The surface this binder covers is almost entirely helical: a patch of leucine and isoleucine side chains bordered by charged and polar groups. It belongs to an Hpt domain-containing protein from Zhongshania, and the binder is a 119-residue nanobody. All structures and binding effects described here come from computation, and none has been measured in a laboratory.

Target, possibly one domain of the full protein: MILDPLRVQDITQNKTKLITALAQLFLSELPDMINAVEHAFKQGDKKALSDNVHRLKSALGNFANSSYYQEVGALERNALEHDAAQWQQDWLTAKEKLNTLIIELKQMAGL

Starting nanobody: QWQLVESGGGLVQAGGSLRLSCTASGFLFDARLLGWYRQTAGNEREWVAFIAGSGRATYADSVKGRFTISRDNAKNTVYLQMNSLKPEDTAVYYCATFQMVPYGLLEYWGQGTPVTVSS

Backbone model:
């Protein structure tokens, strides 16, 4: 499970309408954040890549378990220093987990 | 050290407007979820609005169409524009954000800014 449901409950005091509102905001943000990361990677802009992964990581902090949050943190750190092919493989792995998080969050929020 | 400071509260006539500000220090708002809450005496804090990193917002039903949340990342500030104010909007208004930590969630709240709407 990639989602941390206890963290969502803490933020929202387990209020159903607020859980749904938070989930809808996060899900509406994701395509633009993913596109920004992938665009920066395609352009070879390592600073923009690091900045855009940081933004994705910050948004994930409300929802993701600690292990996945740290995995995205490693992508941020490695954006400046790492081999492009290795970084891309690690990103694709993290992106598969992000798709799992989306499914889990939709189920929790009744979407 | 993460701090939030609200300002802009005061006394206003029903039908009037106020703009609240919340400025952060010690961290950047960037993609962070930011919210406004309000509290009347003897009641729980009531959620008012959230704003996401993109500027997309969601509102409580009681304020939709009257309140607008916005952000200015260059000033590290979030705003709540309150129009068509009603006496029931009288409350102390708080801004808030949240930080993930290894064993929980830290909540960051400002000290609050009081708003009084007279009839």
């Amino acid at each position: 499970m990639i989602l941390d449901p206890l963290r969502v409950q803490d933020i929202t005091q387990n209020k159903t309408k607020l859980i749904t509102a938070l989930a809808q905001l996060f899900l509406s943000e994701l395509p633009d954040m993913i596109n920004a990361v992938e665009h920066a990677f395609k352009q070879g802009d390592k600073k923009a890549l690091s900045d855009n992964v940081h933004r994705l990581k910050s948004a994930l902090g409300n929802f993701a378990n600690s292990s996945y949050y740290q995995e995205v943190g490693a992508l941020e750190r490695n954006a400046l220093e790492h081999d492009a092919a290795q970084w891309q493989q690690d990103w694709l792995t993290a992106k598969e987990k992000l798709n799992t998080l989306i499914i889990e969050l939709k189920q929790m929020a009744g979407l | 050290q993460w701090q939030l400071v609200e300002s802009g509260g005061g006394l206003v006539q029903a039908g009037g407007s106020l703009r609240l500000s919340c400025t952060a220090s010690g961290f950047l708002f960037d993609a962070r979820l930011l919210g406004w809450y309000r509290q009347t005496a003897g009641n729980e804090r009531e959620w008012v609005a959230f704003i996401a990193g993109s500027g997309r917002a969601t509102y409580a039903d009681s304020v939709k169409g009257r309140f607008t949340i916005s952000r200015d990342n260059a000033k590290n500030t979030v705003y709540l524009q309150m129009n068509s104010l009603k006496p029931e909007d009288t409350a102390v208004y708080y801004c808030a954000t949240f930080q993930m930590v290894p064993y929980g969630l830290l909540e960051y709240w400002g000290q609050g800014t009081p708003v009084t709407v007279s009839s």

Numbering is sequential along each chain and follows no antibody scheme. Mutations are always in the binder, and each design is built on and compared with the parent, the best design so far.

Problem: What happens with p.Arg32Ala in CDR1 and p.Thr58Asn in CDR2?

Solution: The design ranks lower. In the parent, Arg32 has no steady partner, while Thr58 rests against target Ala21 and Leu25. The more polar asparagine may suit those nonpolar neighbours less well, but the variant cannot be placed reliably, and either mutation could be responsible.

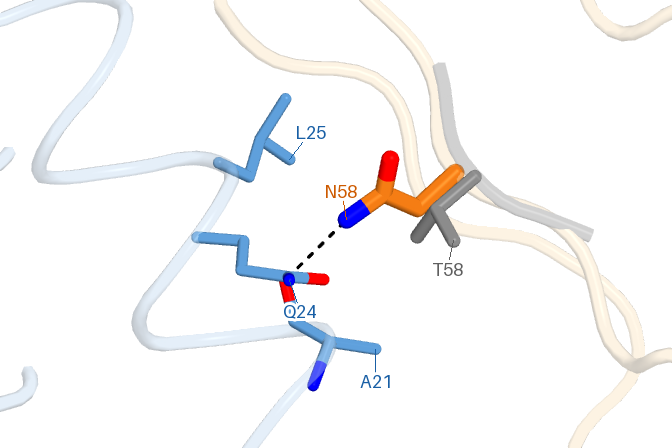
The p.Thr58Asn site by target Ala21, Gln24 and Leu25, with the old side chain gray, the new one orange and target residues blue. Each close-up shows one of several predicted models, with close polar atoms joined by dashes; the discussion ignores those that don't recur across predictions.

Problem: How does the CDR2 pair p.Gly53Arg and p.Arg56Gln fare?

Solution: It is expected to give a weaker binder, with an uncertain pose. The parent's Gly53 makes no lasting contact, but its Arg56 forms salt bridges with target Glu29 and Asp32 and hydrogen-bonds to the backbone of target Ser28. Neutral glutamine cannot keep those bridges, a plausible cause of the loss.

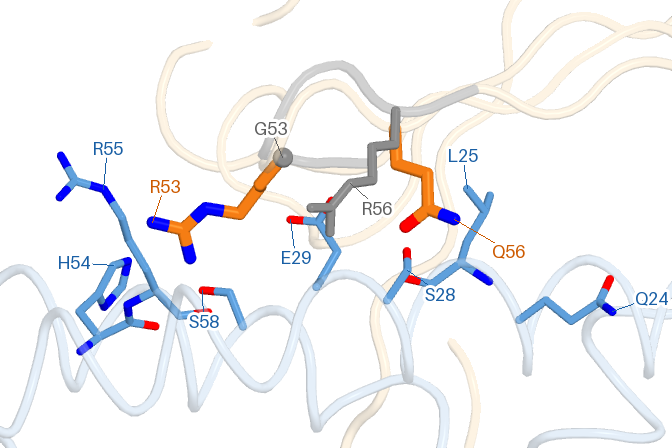
Mutations p.Arg56Gln and p.Gly53Arg, overlaid on the parent's pose, near target Ser28, Glu29 and Arg55.

Problem: What does p.Thr58Tyr do on its own in CDR2?

Solution: The modelled interaction gets weaker. Threonine's place against target Ala21 and Leu25 may favor a compact, branched side chain over a long aromatic one, although no dependable structure shows where tyrosine goes.

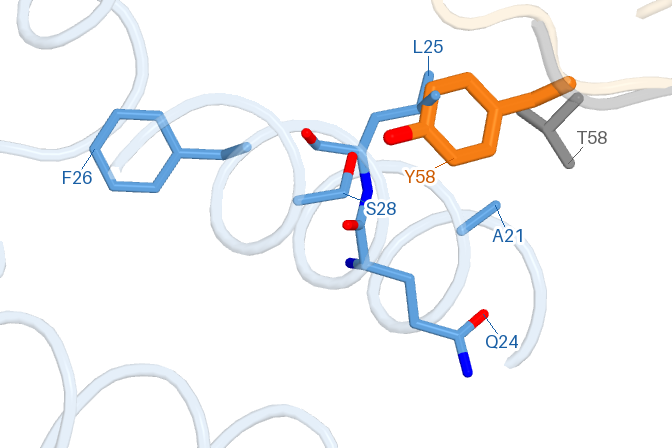
Mutation p.Thr58Tyr, overlaid on the parent's pose, beside target Ala21, Gln24 and Leu25.

Problem: And p.Gly53Asn alone, in the same loop?

Solution: This design ranks worse and has no well-defined placement. The glycine has no steady contact to lose, so the contacts leave this result unexplained.

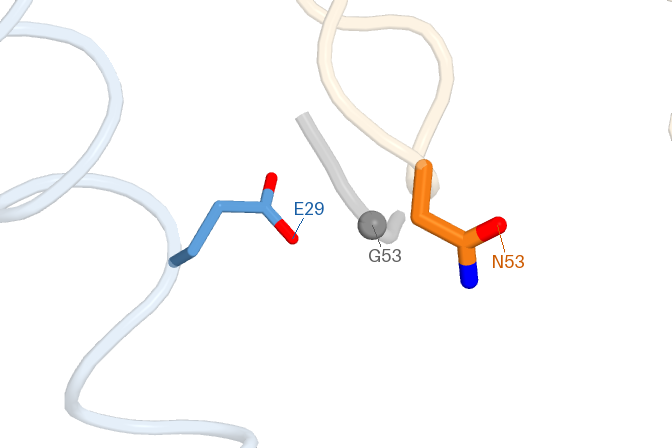
The p.Gly53Asn site with target Glu29.

Problem: In CDR3, p.Phe98Leu trades a ring for a smaller aliphatic group. What follows?

Solution: The design ranks higher and becomes the parent. Phenylalanine lies against target Ile11, whereas leucine meets target Leu22. Both are hydrophobic pairings, and the change of partner does not by itself explain the gain.

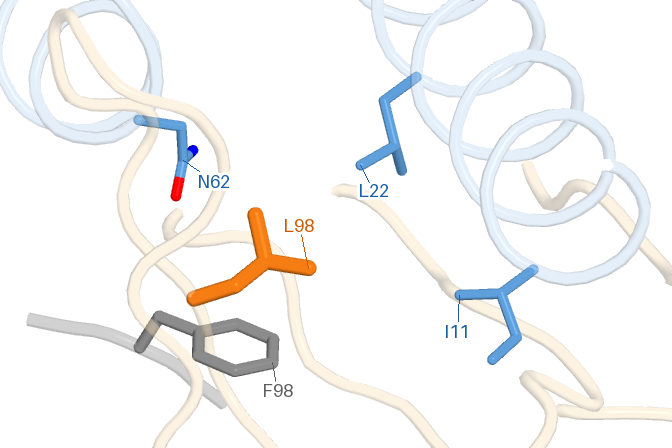
The p.Phe98Leu site among target Ile11, Leu22 and Asn62.

Problem: What comes of p.Phe29Thr in CDR1 with p.Leu105Lys in CDR3?

Solution: The ranking is about the same, so the parent stays. Binder position 29 has no regular partner in either form, and lysine gives up leucine's packing against target Leu18 and Ile19. The binder shifts, however, and its framework Glu44 gains a salt bridge with target Lys15, which may compensate.

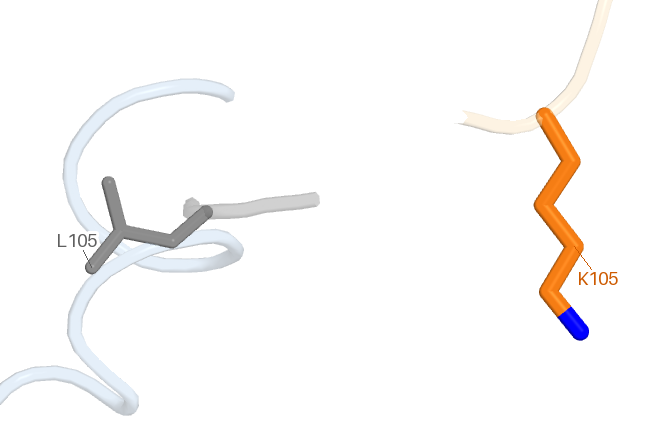
Mutation p.Leu105Lys, with the parent overlaid on the new pose and no target residue near enough to draw.

Problem: Suppose CDR2 takes p.Arg56Trp and CDR3 takes p.Leu105Phe. How does the design rank?

Solution: Far worse, and its pose is unresolved. Tryptophan has no charge to replace arginine's pairing with target Glu29 and Asp32. Phenylalanine may also fit differently from leucine against target Leu18 and Ile19, so the two effects cannot be separated.

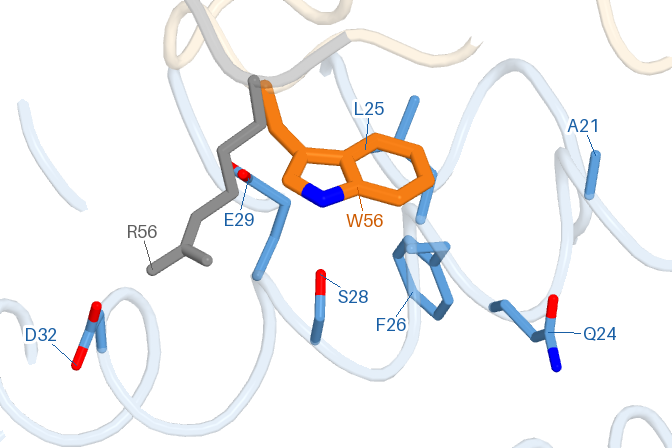
Mutation p.Arg56Trp, overlaid on the parent's pose, near target Ser28, Glu29 and Asp32.

Problem: What is the effect of p.Ala52Trp in CDR2?

Solution: The design is expected to be a much weaker binder. Alanine's methyl group tucks against target Leu25 and Glu29, where a bulky indole probably lacks room. No trustworthy complex emerges to confirm this.

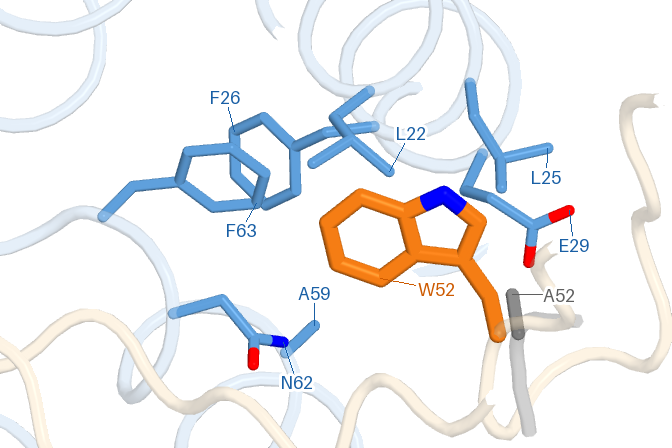
Mutation p.Ala52Trp, overlaid on the parent's pose, among target Leu25, Phe26 and Glu29.

Problem: What if tryptophan goes one position along, as p.Gly53Trp?

Solution: The modelled interaction is essentially unchanged, and the mutation is not kept. Unlike glycine, tryptophan reaches target Arg55. Bulk appears tolerable here, but an added contact need not bring an advantage.

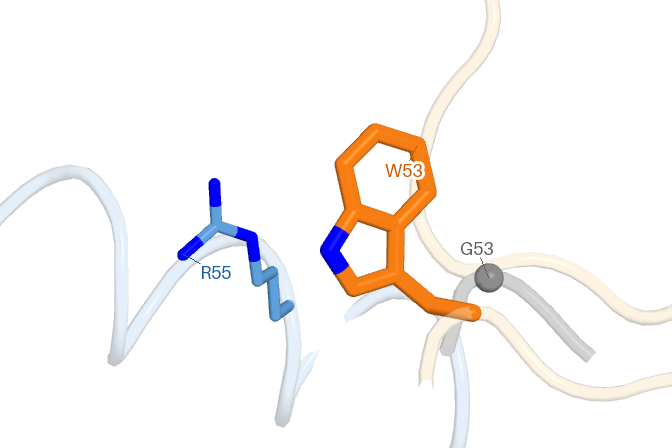
The p.Gly53Trp site with target Arg55.

Problem: How do p.Arg32Phe in CDR1 and p.Leu98Trp in CDR3 perform together?

Solution: The design ranks far higher, and both mutations carry forward. Where arginine only brushes target Ser58, Gly61 and Asn62, phenylalanine nestles among target Phe26, Glu29, Ala59 and Phe63. The pose shifts, and binder position 98 exchanges target Leu22 for Ile11. An aromatic ring plausibly suits the largely hydrophobic cluster around target Phe26, though the gain belongs to the pair.

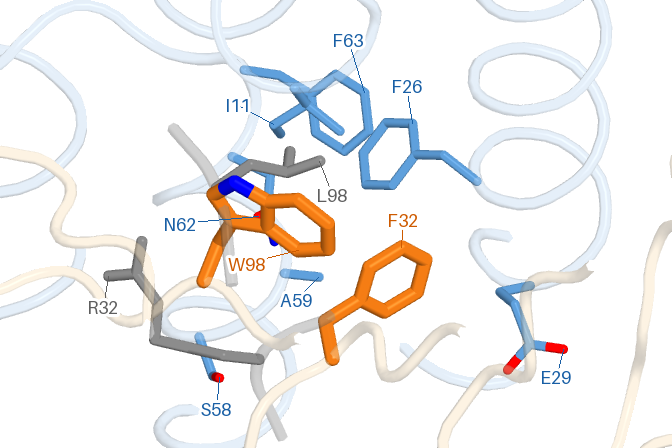
Mutations p.Arg32Phe and p.Leu98Trp with target Ile11, Phe26, Ala59 and Phe63.

Problem: Where does a design with p.Leu33Gly in CDR1 and p.Arg56His in CDR2 stand?

Solution: It ranks far lower, without a reliable pose. Glycine removes the side chain that covers target Leu22. Histidine, shorter than arginine and mostly uncharged, is unlikely to maintain the salt bridges to target Glu29 and Asp32. Either loss could matter.

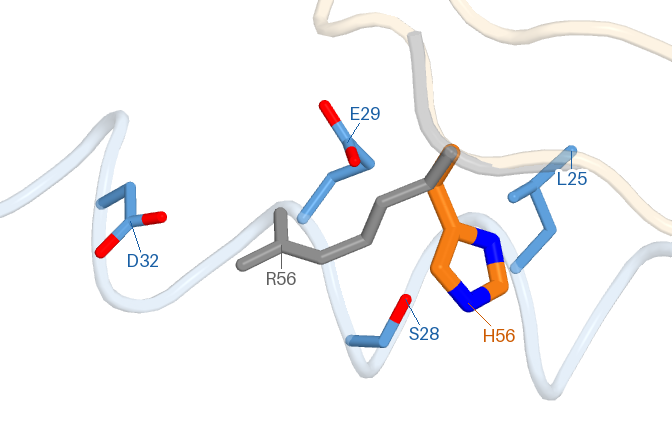
Mutation p.Arg56His, overlaid on the parent's pose, near target Leu25, Ser28, Glu29 and Asp32.

Problem: What do the CDR3 mutations p.Met100Ile and p.Leu106Tyr change?

Solution: The modelled interaction gets stronger, making this the new parent. Isoleucine keeps methionine's contacts with target Gly61 and Tyr69 but lets go of target Arg7. Binder position 106 has no steady contact before or after, while binder Asp30 gains a hydrogen bond to target His54. The stiffer isoleucine may help seat the loops, though tyrosine could act indirectly.

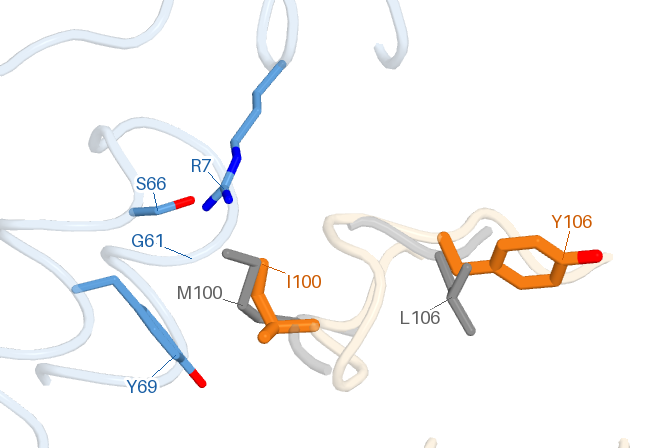
Mutations p.Met100Ile and p.Leu106Tyr with target Arg7, Gly61, Ser66 and Tyr69.

Problem: Staying in CDR3, what results from p.Trp98Leu with p.Ile100Ser?

Solution: A much weaker binder is expected. Leucine only grazes target Ile11, on which tryptophan rests, and serine skims target Gly61 and loses target Tyr69. The bond from binder Asp30 to target His54 also goes. New contacts elsewhere, including binder Pro102 on target Tyr69, apparently cannot make up for the lost hydrophobic bulk.

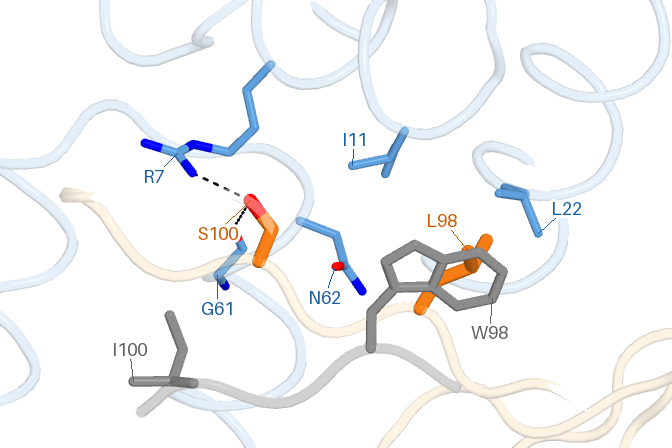
Mutations p.Ile100Ser and p.Trp98Leu, with the parent overlaid on the new pose, near target Ile11, Gly61 and Asn62.

Problem: How does p.Phe32Trp in CDR1 combine with p.Trp98Leu in CDR3?

Solution: The design ranks far worse. Binder Trp32 retains target Phe26, Ala59 and Phe63 as neighbours, and its backbone hydrogen-bonds to target Ser58. But binder Leu98 hardly reaches target Ile11, binder Leu33 leaves target Leu22, and binder Asp30 loses its hydrogen bonds. The larger ring may displace CDR1, the smaller leucine may leave a gap, or both.

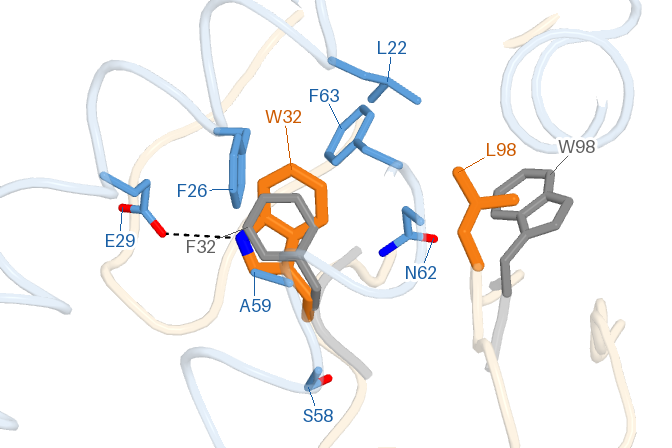
Mutations p.Phe32Trp and p.Trp98Leu with target Leu22, Phe26, Ser58 and Phe63.

Problem: What about p.Asp30Tyr in CDR1 with p.Ser54Asn in CDR2?

Solution: The modelled interaction gets much weaker, and the placement becomes doubtful. The parent's Asp30 hydrogen-bonds to target His54 and, through its backbone, target Ser58, while binder Ser54 bonds to target Glu29. Both replacements can form hydrogen bonds, but their greater length may spoil the geometry.

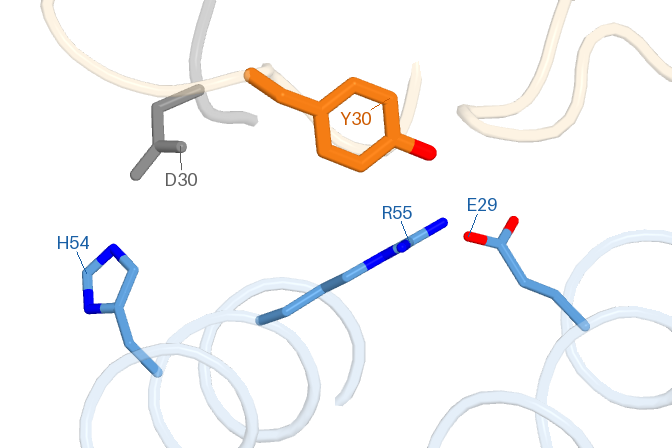
The p.Asp30Tyr site near target Glu29, His54 and Arg55.

Problem: How does the binder respond to p.Ala31Glu in CDR1 and p.Gln99Thr in CDR3?

Solution: It ranks lower. Both original residues merely brush target Ser58; glutamate still does, while threonine has no consistent partner. Binder Leu33 and Phe50 even gain packing against target Ile11, so the contacts offer no clear reason for the decline.

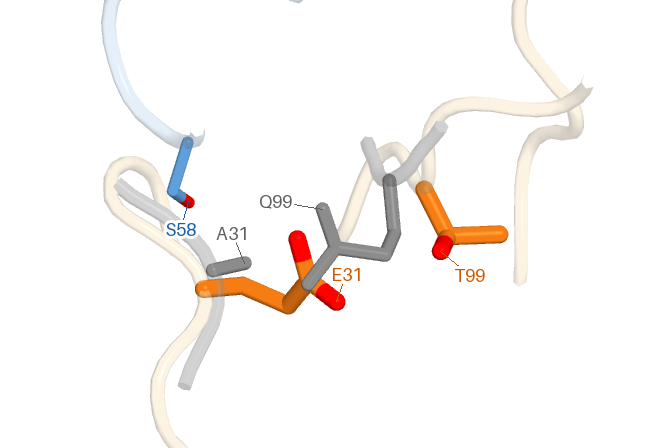
Mutations p.Ala31Glu and p.Gln99Thr with target Ser58.

Problem: What happens when p.Ala52Ser in CDR2 accompanies p.Trp98Leu in CDR3?

Solution: The design ranks much lower. Serine adds a hydrogen bond to target Glu29 but loses alanine's contact with target Leu25. Leucine leaves target Ile11 and only skims target Asn62. Binder Asp30 also loses its hydrogen bonds, and binder Phe32 parts from target Phe63. New polar contacts, including binder Gln99 with target Ser58, seem insufficient compensation.

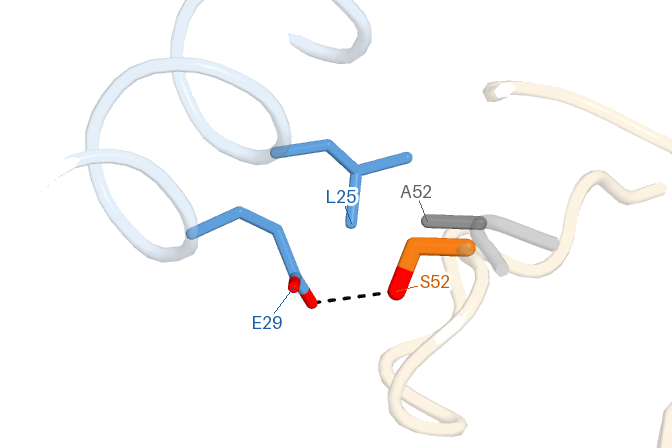
The p.Ala52Ser site beside target Leu25 and Glu29.

Problem: What is the outcome of p.Trp98Leu with p.Ile100Met, both in CDR3?

Solution: This design is expected to be a far weaker binder. Leucine does meet target Ile11 here, while methionine contacts target Arg7 in place of Gly61 and Tyr69. Every design that removes binder Trp98 falls sharply, suggesting that its broad ring matters in this parent, although each carries a second mutation.

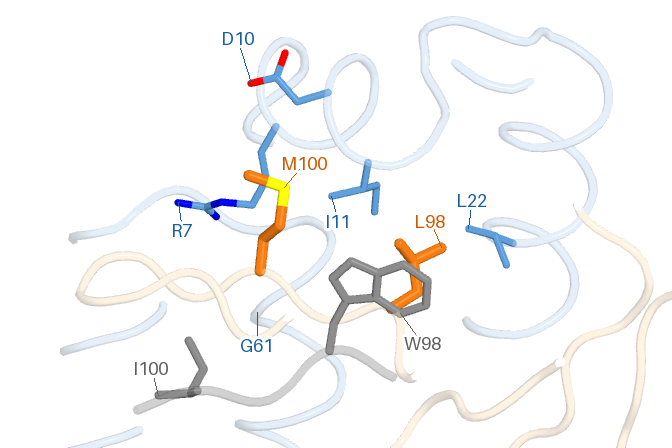
Mutations p.Ile100Met and p.Trp98Leu, with the parent overlaid on the new pose, near target Arg7, Ile11 and Gly61.

The best design overall carries p.Arg32Phe, p.Phe98Trp, p.Met100Ile and p.Leu106Tyr relative to the start. It ranks far better than the starting nanobody, and its interface is predicted with confidence.

Final nanobody: QWQLVESGGGLVQAGGSLRLSCTASGFLFDAFLLGWYRQTAGNEREWVAFIAGSGRATYADSVKGRFTISRDNAKNTVYLQMNSLKPEDTAVYYCATWQIVPYGLYEYWGQGTPVTVSS

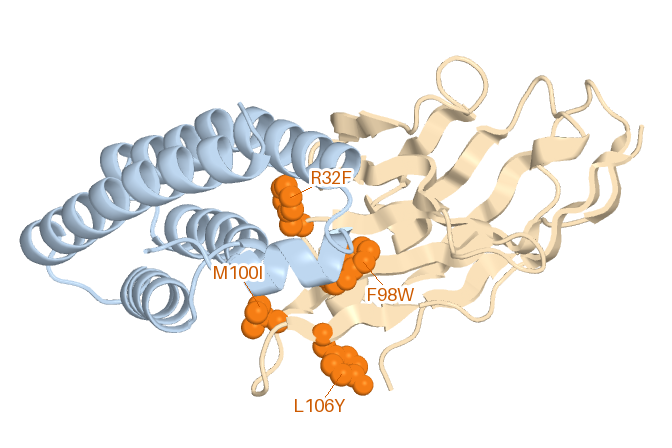
The whole final complex, with the target pale blue, the binder pale orange and side chains that differ from the start as orange spheres.

Against this target, the predictions favor a hydrophobic centre with well-matched polar edges. The largest gain comes jointly from binder Phe32, among target Phe26, Ala59 and Phe63, and binder Trp98, on target Ile11. The binder's branched, nonpolar Ile100, introduced alongside Tyr106, covers target Gly61 and Tyr69. Binder Leu33, Trp47 and Phe50 complete the packing around target Leu18 and Leu22.

At the edges, the predictions favor a long, positive arginine at binder position 56, facing target Glu29 and Asp32. They also favor keeping the binder's short hydrogen-bonding Asp30 and Ser54, opposite target His54 and Glu29, although the evidence for these three positions comes from paired mutations. In the binder, they argue against bulk at position 52, asparagine at 53, asparagine or tyrosine at 58, and shrinking Trp98 to leucine once position 32 is aromatic.